# Side-chain replacements in a nanobody against a freshwater metagenome protein

The target was an unannotated protein from a freshwater metagenome, possibly a single domain of it.

Target sequence: MAPVQVRGIPVAEAFEPYLLDLVKKFKKAGIRADIDTSDDRMQKKIRNAQLEKIPYMMIVGEDDQKAGTVSFRYRNGDQKNGINVDQAIEEILLAIKNRTQI

Starting nanobody, numbered sequentially along the chain: EVQLVESGGGLVQPGGSLRLSCAASGSTSSINAMAWYRQAPGKGRELVAGIDNGGDTAYADSVKGRFTISRDNAKNTLYLQMNSLRPEDTAVYYCAFDEFTSRGGRFPIYWGQGTLVTVSS

All structures and outcomes below are a structural model's predictions, plausible but untested by experiment.

## A33E

The replacement A33E in CDR1 made the nanobody more likely to bind, by the model. Alanine had rested against target Q43; glutamate kept that contact and formed a salt bridge with R47 on the same helix, probably supplying a well-placed countercharge. Binder E46, D56 and R103 also gained salt bridges to target K53, R47 and D63, respectively. This candidate became the working design.

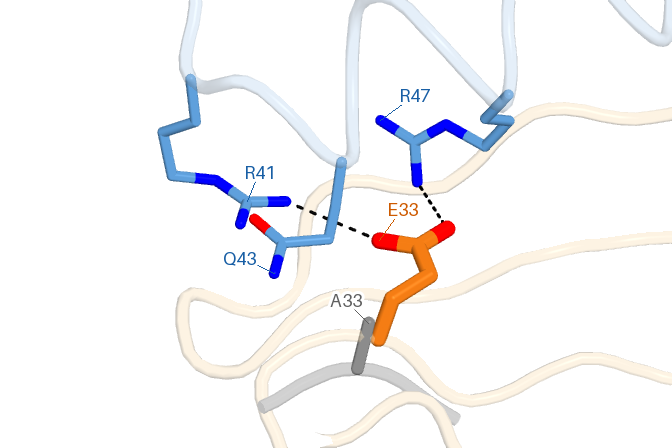
A33E near target R41, Q43 and R47, with the old side chain gray, the new one orange and target residues blue. Dashes in these pictures mark polar contacts in a single prediction; some don't hold up in repeat predictions, and the text doesn't count them.

## D98Q, R103E and I109W

Combining D98Q, R103E and I109W in CDR3 gave a candidate that ranked lower than the working design. Neutral Q98 lost the salt bridge to target R73, and the charge reversal at 103 removed the one to target D63. Position 109 exchanged contact with target Q79 for R73. The lost charge pairs may have mattered, but no replacement was isolated.

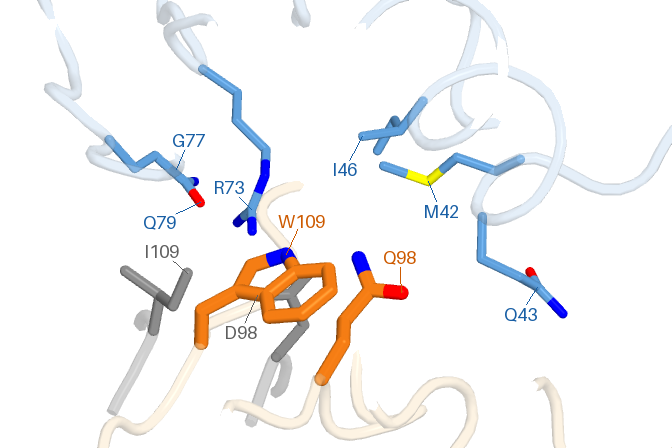
I109W and D98Q beside target M42, Q43, I46, R73, G77 and Q79.

## G50E

With G50E in CDR2, binding was predicted to be much less likely. Glycine had only grazed target R47, whereas glutamate formed a salt bridge with it. However, binder D56 lost its bridges to target K44 and R47, and binder E46 its bridge to K53. Another acid apparently disrupted the existing charge network.

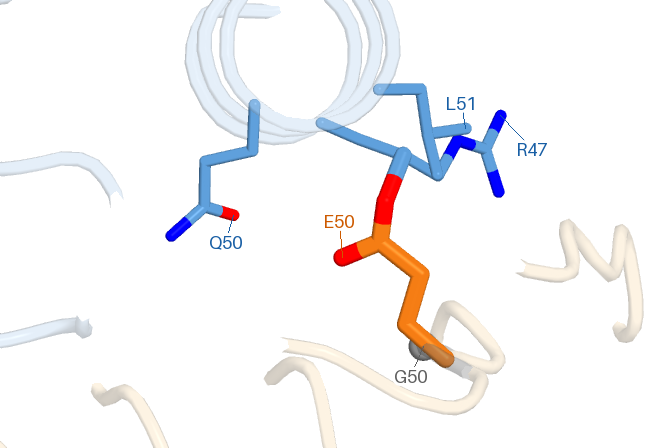
G50E with target R47, Q50 and L51.

## D98P, F100R and F107E

The CDR3 replacements D98P, F100R and F107E together ranked far lower. The model could not place this candidate reliably, so its contacts were unknown. It lacked the acid that had paired with target R73, and charged residues replaced both rings that had lain against target M42. Any of these changes could have contributed.

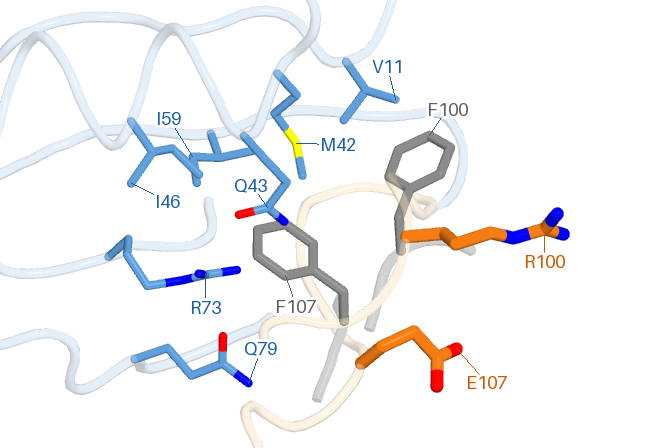
F100R and F107E, with target residues including M42, Q43, R73 and Q79.

## D52Q, Y59F and F107W

A candidate carrying D52Q and Y59F in CDR2 and F107W in CDR3 was much less likely to bind, by the model. Q52 gave up aspartate's salt bridge to target R41, while F59, like tyrosine, only brushed target L51. The bulkier W107 kept the backbone hydrogen bond to target Q79 but no longer packed against M42 or Q79. Their separate effects were unresolved.

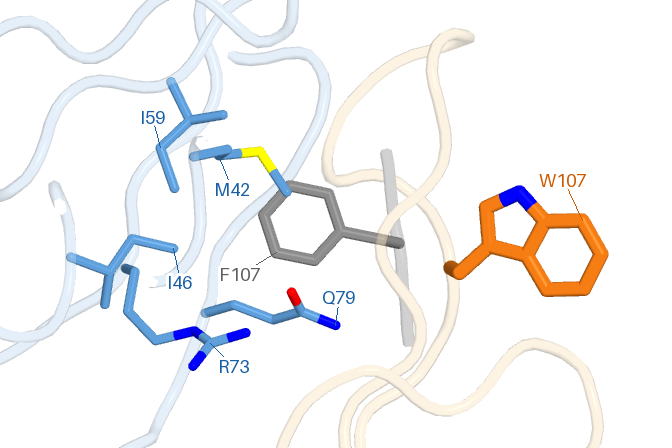
F107W near target M42, I46, I59, R73 and Q79.

## G50E, F107Y and P108F

Joining G50E with the CDR3 replacements F107Y and P108F lowered the ranking sharply. No dependable arrangement of the complex emerged. Previously, F107 had contacted target M42 and Q79, and P108 had had no consistent partner. Because G50E alone had caused a large drop, this candidate revealed little about the other two.

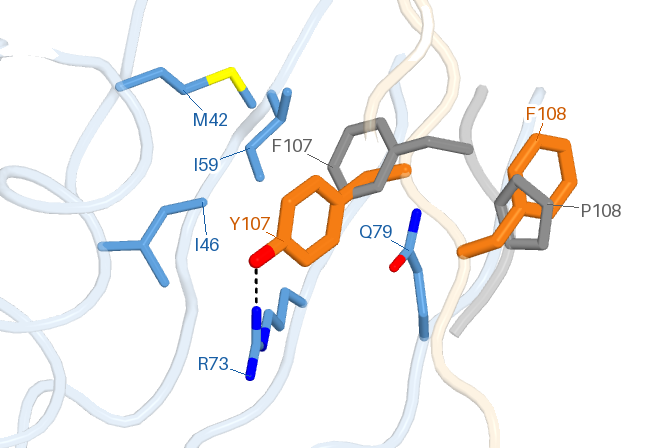
F107Y and P108F with target M42, I46, I59, R73 and Q79.

## G105R

G105R in CDR3 left the ranking essentially unchanged. Glycine had skimmed a patch including target I59, S71 and N81; arginine only brushed target D63. Binder D52 and N53 gained contacts with target Q43, perhaps offsetting the salt bridges lost from binder D56 to K44 and R103 to D63. The working design was retained.

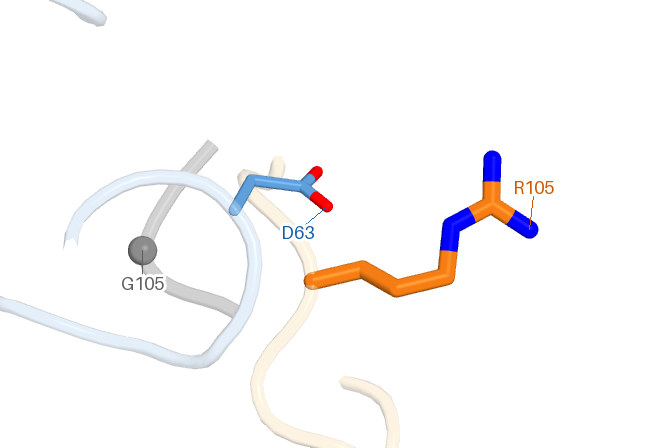
G105R near target D63, with the old binder superimposed on the new pose.

## G105Y

The G105Y candidate was about as likely to bind as the working design, by the model. Tyrosine lay against target D63, D64 and N81, making fuller contact than glycine, but binder R103 lost its salt bridge to D63. The position seemed to tolerate bulk without benefiting, and glycine stayed.

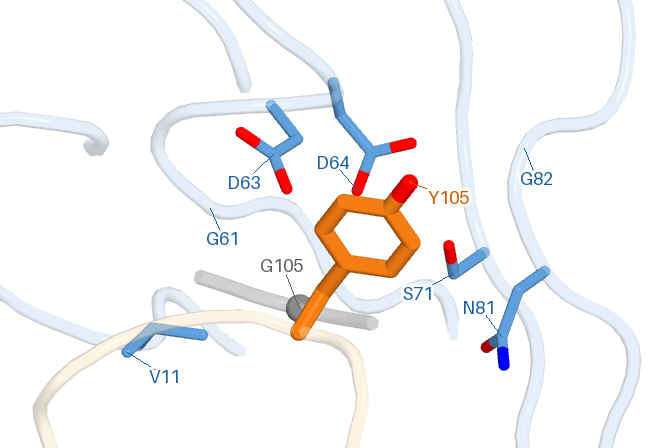
G105Y among target residues including D63, D64 and N81.

## E33W, T57D and G105K

Made together, E33W, T57D in CDR2 and G105K ranked far lower. Tryptophan still touched target Q43 and R47 but could not form glutamate's salt bridge. D57 lost threonine's slight contact with R47, K105 merely grazed target E62, and binder R103 no longer paired with target D63. This candidate alone could not apportion the loss.

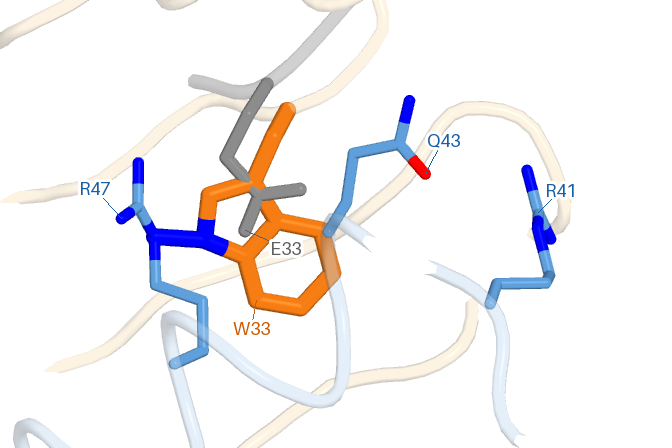
E33W beside target R41, Q43 and R47.

## E33W

On its own, E33W made predicted binding much less likely. The ring again met target Q43 and R47 without a salt bridge. Binder D98 paired with R47 instead, while binder D56 lost its bridges to K44 and R47, and E46 its bridge to K53. A large neutral ring evidently suited this basic surface poorly, and could have accounted for the preceding result.

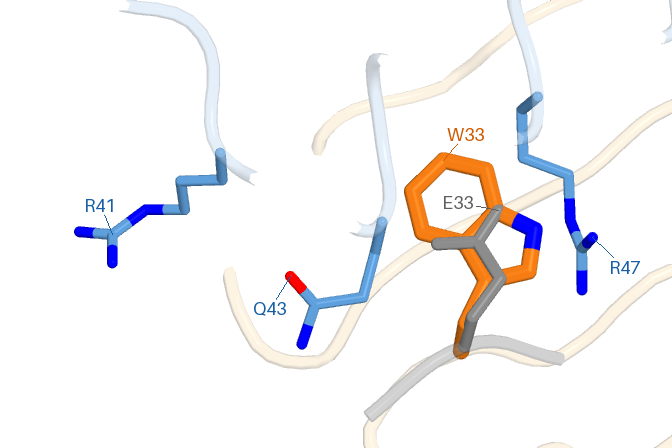
The single replacement E33W with target R41, Q43 and R47.

## G105P

After G105P, the ranking was about the same. Proline settled against target strand residues I59 and S71, which glycine had only skimmed. Neither this nonpolar contact nor the more restricted backbone brought an evident net gain, and the replacement was not kept.

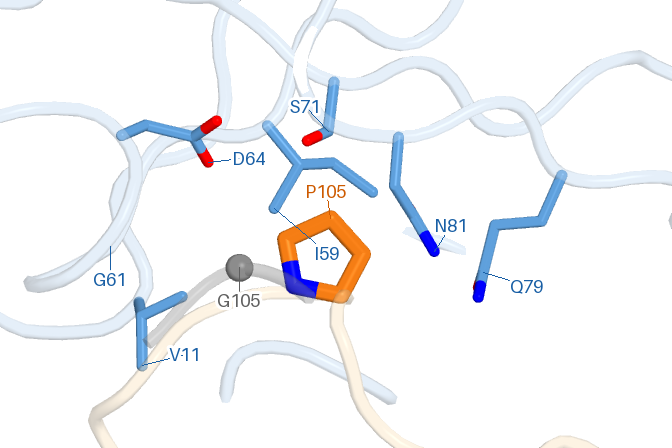
G105P near target residues including I59, S71 and N81.

## F107H

F107H made little difference to the modelled likelihood of binding. Histidine hydrogen-bonded to target R73 in place of phenylalanine's contacts with M42 and Q79, and binder I109 took over the backbone hydrogen bond to Q79. Binder D56 lost its bridge to target K44. The new polar contacts may have compensated, but F107 was retained.

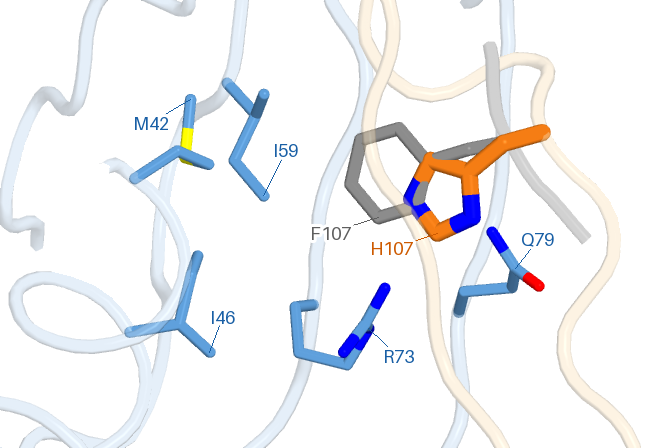
F107H with target M42, I46, I59, R73 and Q79.

## E33D

Shortening the CDR1 acid through E33D lowered the ranking. Aspartate preserved the contact with target Q43 and the salt bridge to R47, yet binder E46 lost its bridge to target K53 and binder A58 its contact with R47. Glutamate's extra methylene probably let it reach R47 without disturbing these other contacts.

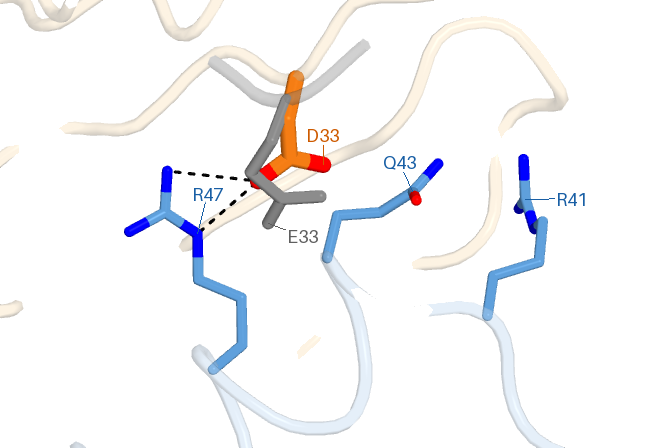
E33D beside target R41, Q43 and R47.

## A58G, G105A and I109D

With A58G in CDR2 and G105A and I109D in CDR3, the nanobody was more likely to bind, by the model. A105 fitted against target I59, whereas G58 loosened its contact with target R47 and D109 lost isoleucine's contact with target Q79. Binder D52 gained a hydrogen bond to target Q43, and binder D56 lay closer against K44. No single replacement could be credited, and all three entered the working design.

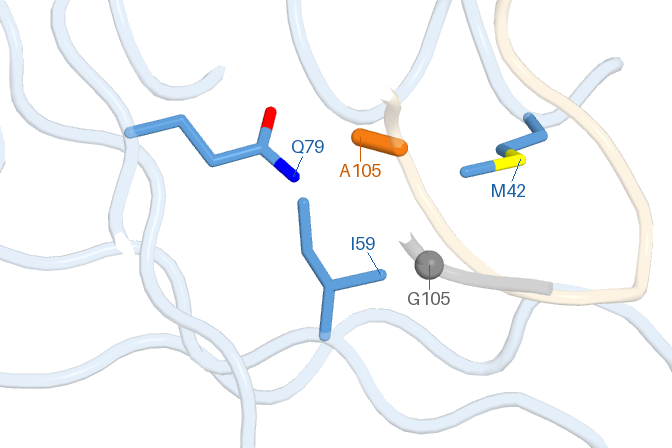
G105A near target M42, I59 and Q79, with the old binder overlaid on the new pose.

## F107I

The F107I candidate ranked below the updated working design. Both side chains lay against target Q79, so the contacts did not explain the drop. Since histidine had been tolerated and branched isoleucine was not, a compact, flat ring may have fitted better here.

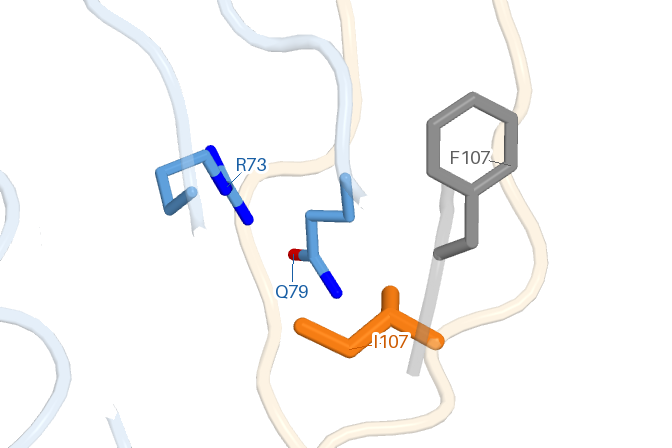
F107I beside target R73 and Q79, with the old binder superimposed on the new pose.

## G104S

Introducing G104S in CDR3 raised the ranking. Glycine had brushed target V11 and G61, and serine only brushed V11. Nearby, binder F107 gained contacts with the hydrophobic target residues M42 and I46, although binder D52 lost its hydrogen bond to Q43. Serine may have acted indirectly by shaping the loop. It was carried into the working design.

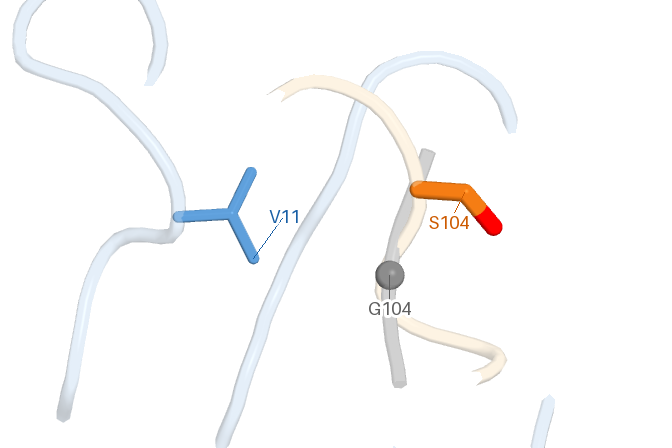
G104S next to target V11.

## D56F

D56F in CDR2 left the nanobody far less likely to bind, by the model. Aspartate had formed salt bridges with target K44 and R47 and a backbone hydrogen bond to R47. With phenylalanine, the model found no reliable placement, plausibly because an uncharged ring could not pair with these basic residues.

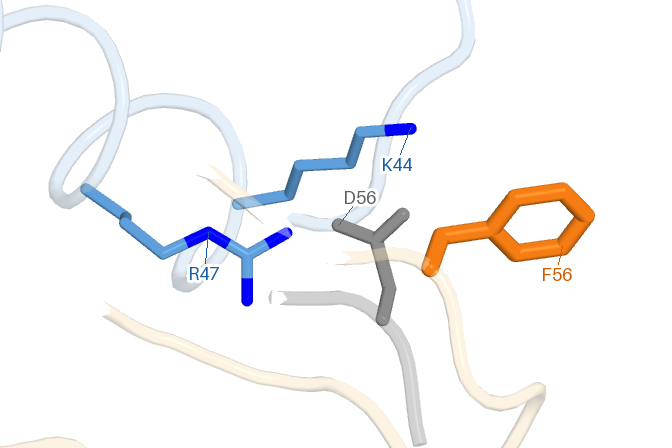
D56F with target K44 and R47.

## F100E

For F100E in CDR3, the ranking fell steeply. Phenylalanine had by now only grazed target Q43, and glutamate grazed R41 and Q43 without forming a salt bridge. In the framework, binder Y37 lost its contacts with target N76 and G77, and R45 its hydrogen bond to N76. These distant losses suggested that the ring had supported the loop or the nanobody's orientation.

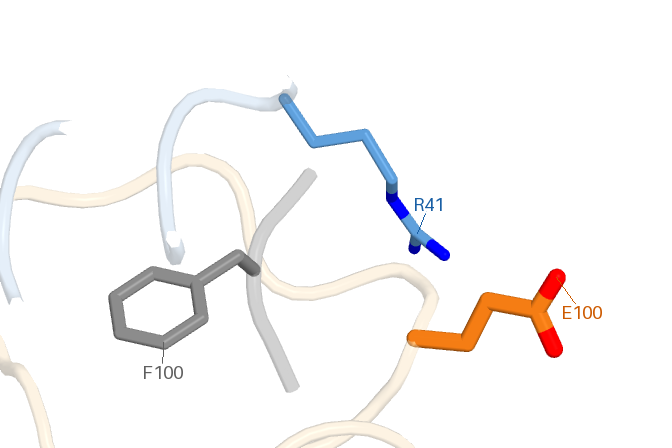
F100E near target R41, with the old binder overlaid on the new pose.

## Final design

The best design carried A33E, A58G, G104S, G105A and I109D. It ranked far higher than the starting nanobody, and its interface was predicted with confidence.

Final sequence: EVQLVESGGGLVQPGGSLRLSCAASGSTSSINEMAWYRQAPGKGRELVAGIDNGGDTGYADSVKGRFTISRDNAKNTLYLQMNSLRPEDTAVYYCAFDEFTSRSARFPDYWGQGTLVTVSS

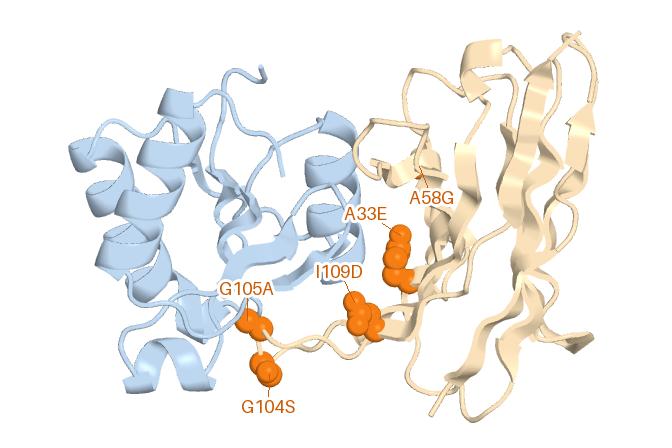
The final complex, with the target pale blue, the binder pale orange and side chains differing from the start as orange spheres.

## What the predictions favored

The predictions favored well-placed acids facing the target's basic helix: binder E33 against R47, and D56 against K44 and R47. Glutamate outranked alanine and aspartate at 33. Tryptophan at 33, phenylalanine at 56 and an additional glutamate at 50 were all strongly disfavored.

In CDR3, the model favored phenylalanine over glutamate at 100, and serine over glycine at 104. Position 107 appeared to need a compact ring rather than isoleucine; the final F107 lay against target M42 and I46. Position 105 tolerated varied side chains, with the final alanine contacting target I59 and V60. Binder D98 and R103 paired with target R73 and E62, and D109 hydrogen-bonded to Q79, though none was tested alone.

The unaltered framework completed the predicted interface. Binder Y37 hydrogen-bonded to target Q50, R45 and E46 paired with target D78 and K53, L47 rested against target Q50 and L51, and W111 covered G77. Overall, the predictions favored preserving this network and avoiding replacements that gained a local contact at its expense.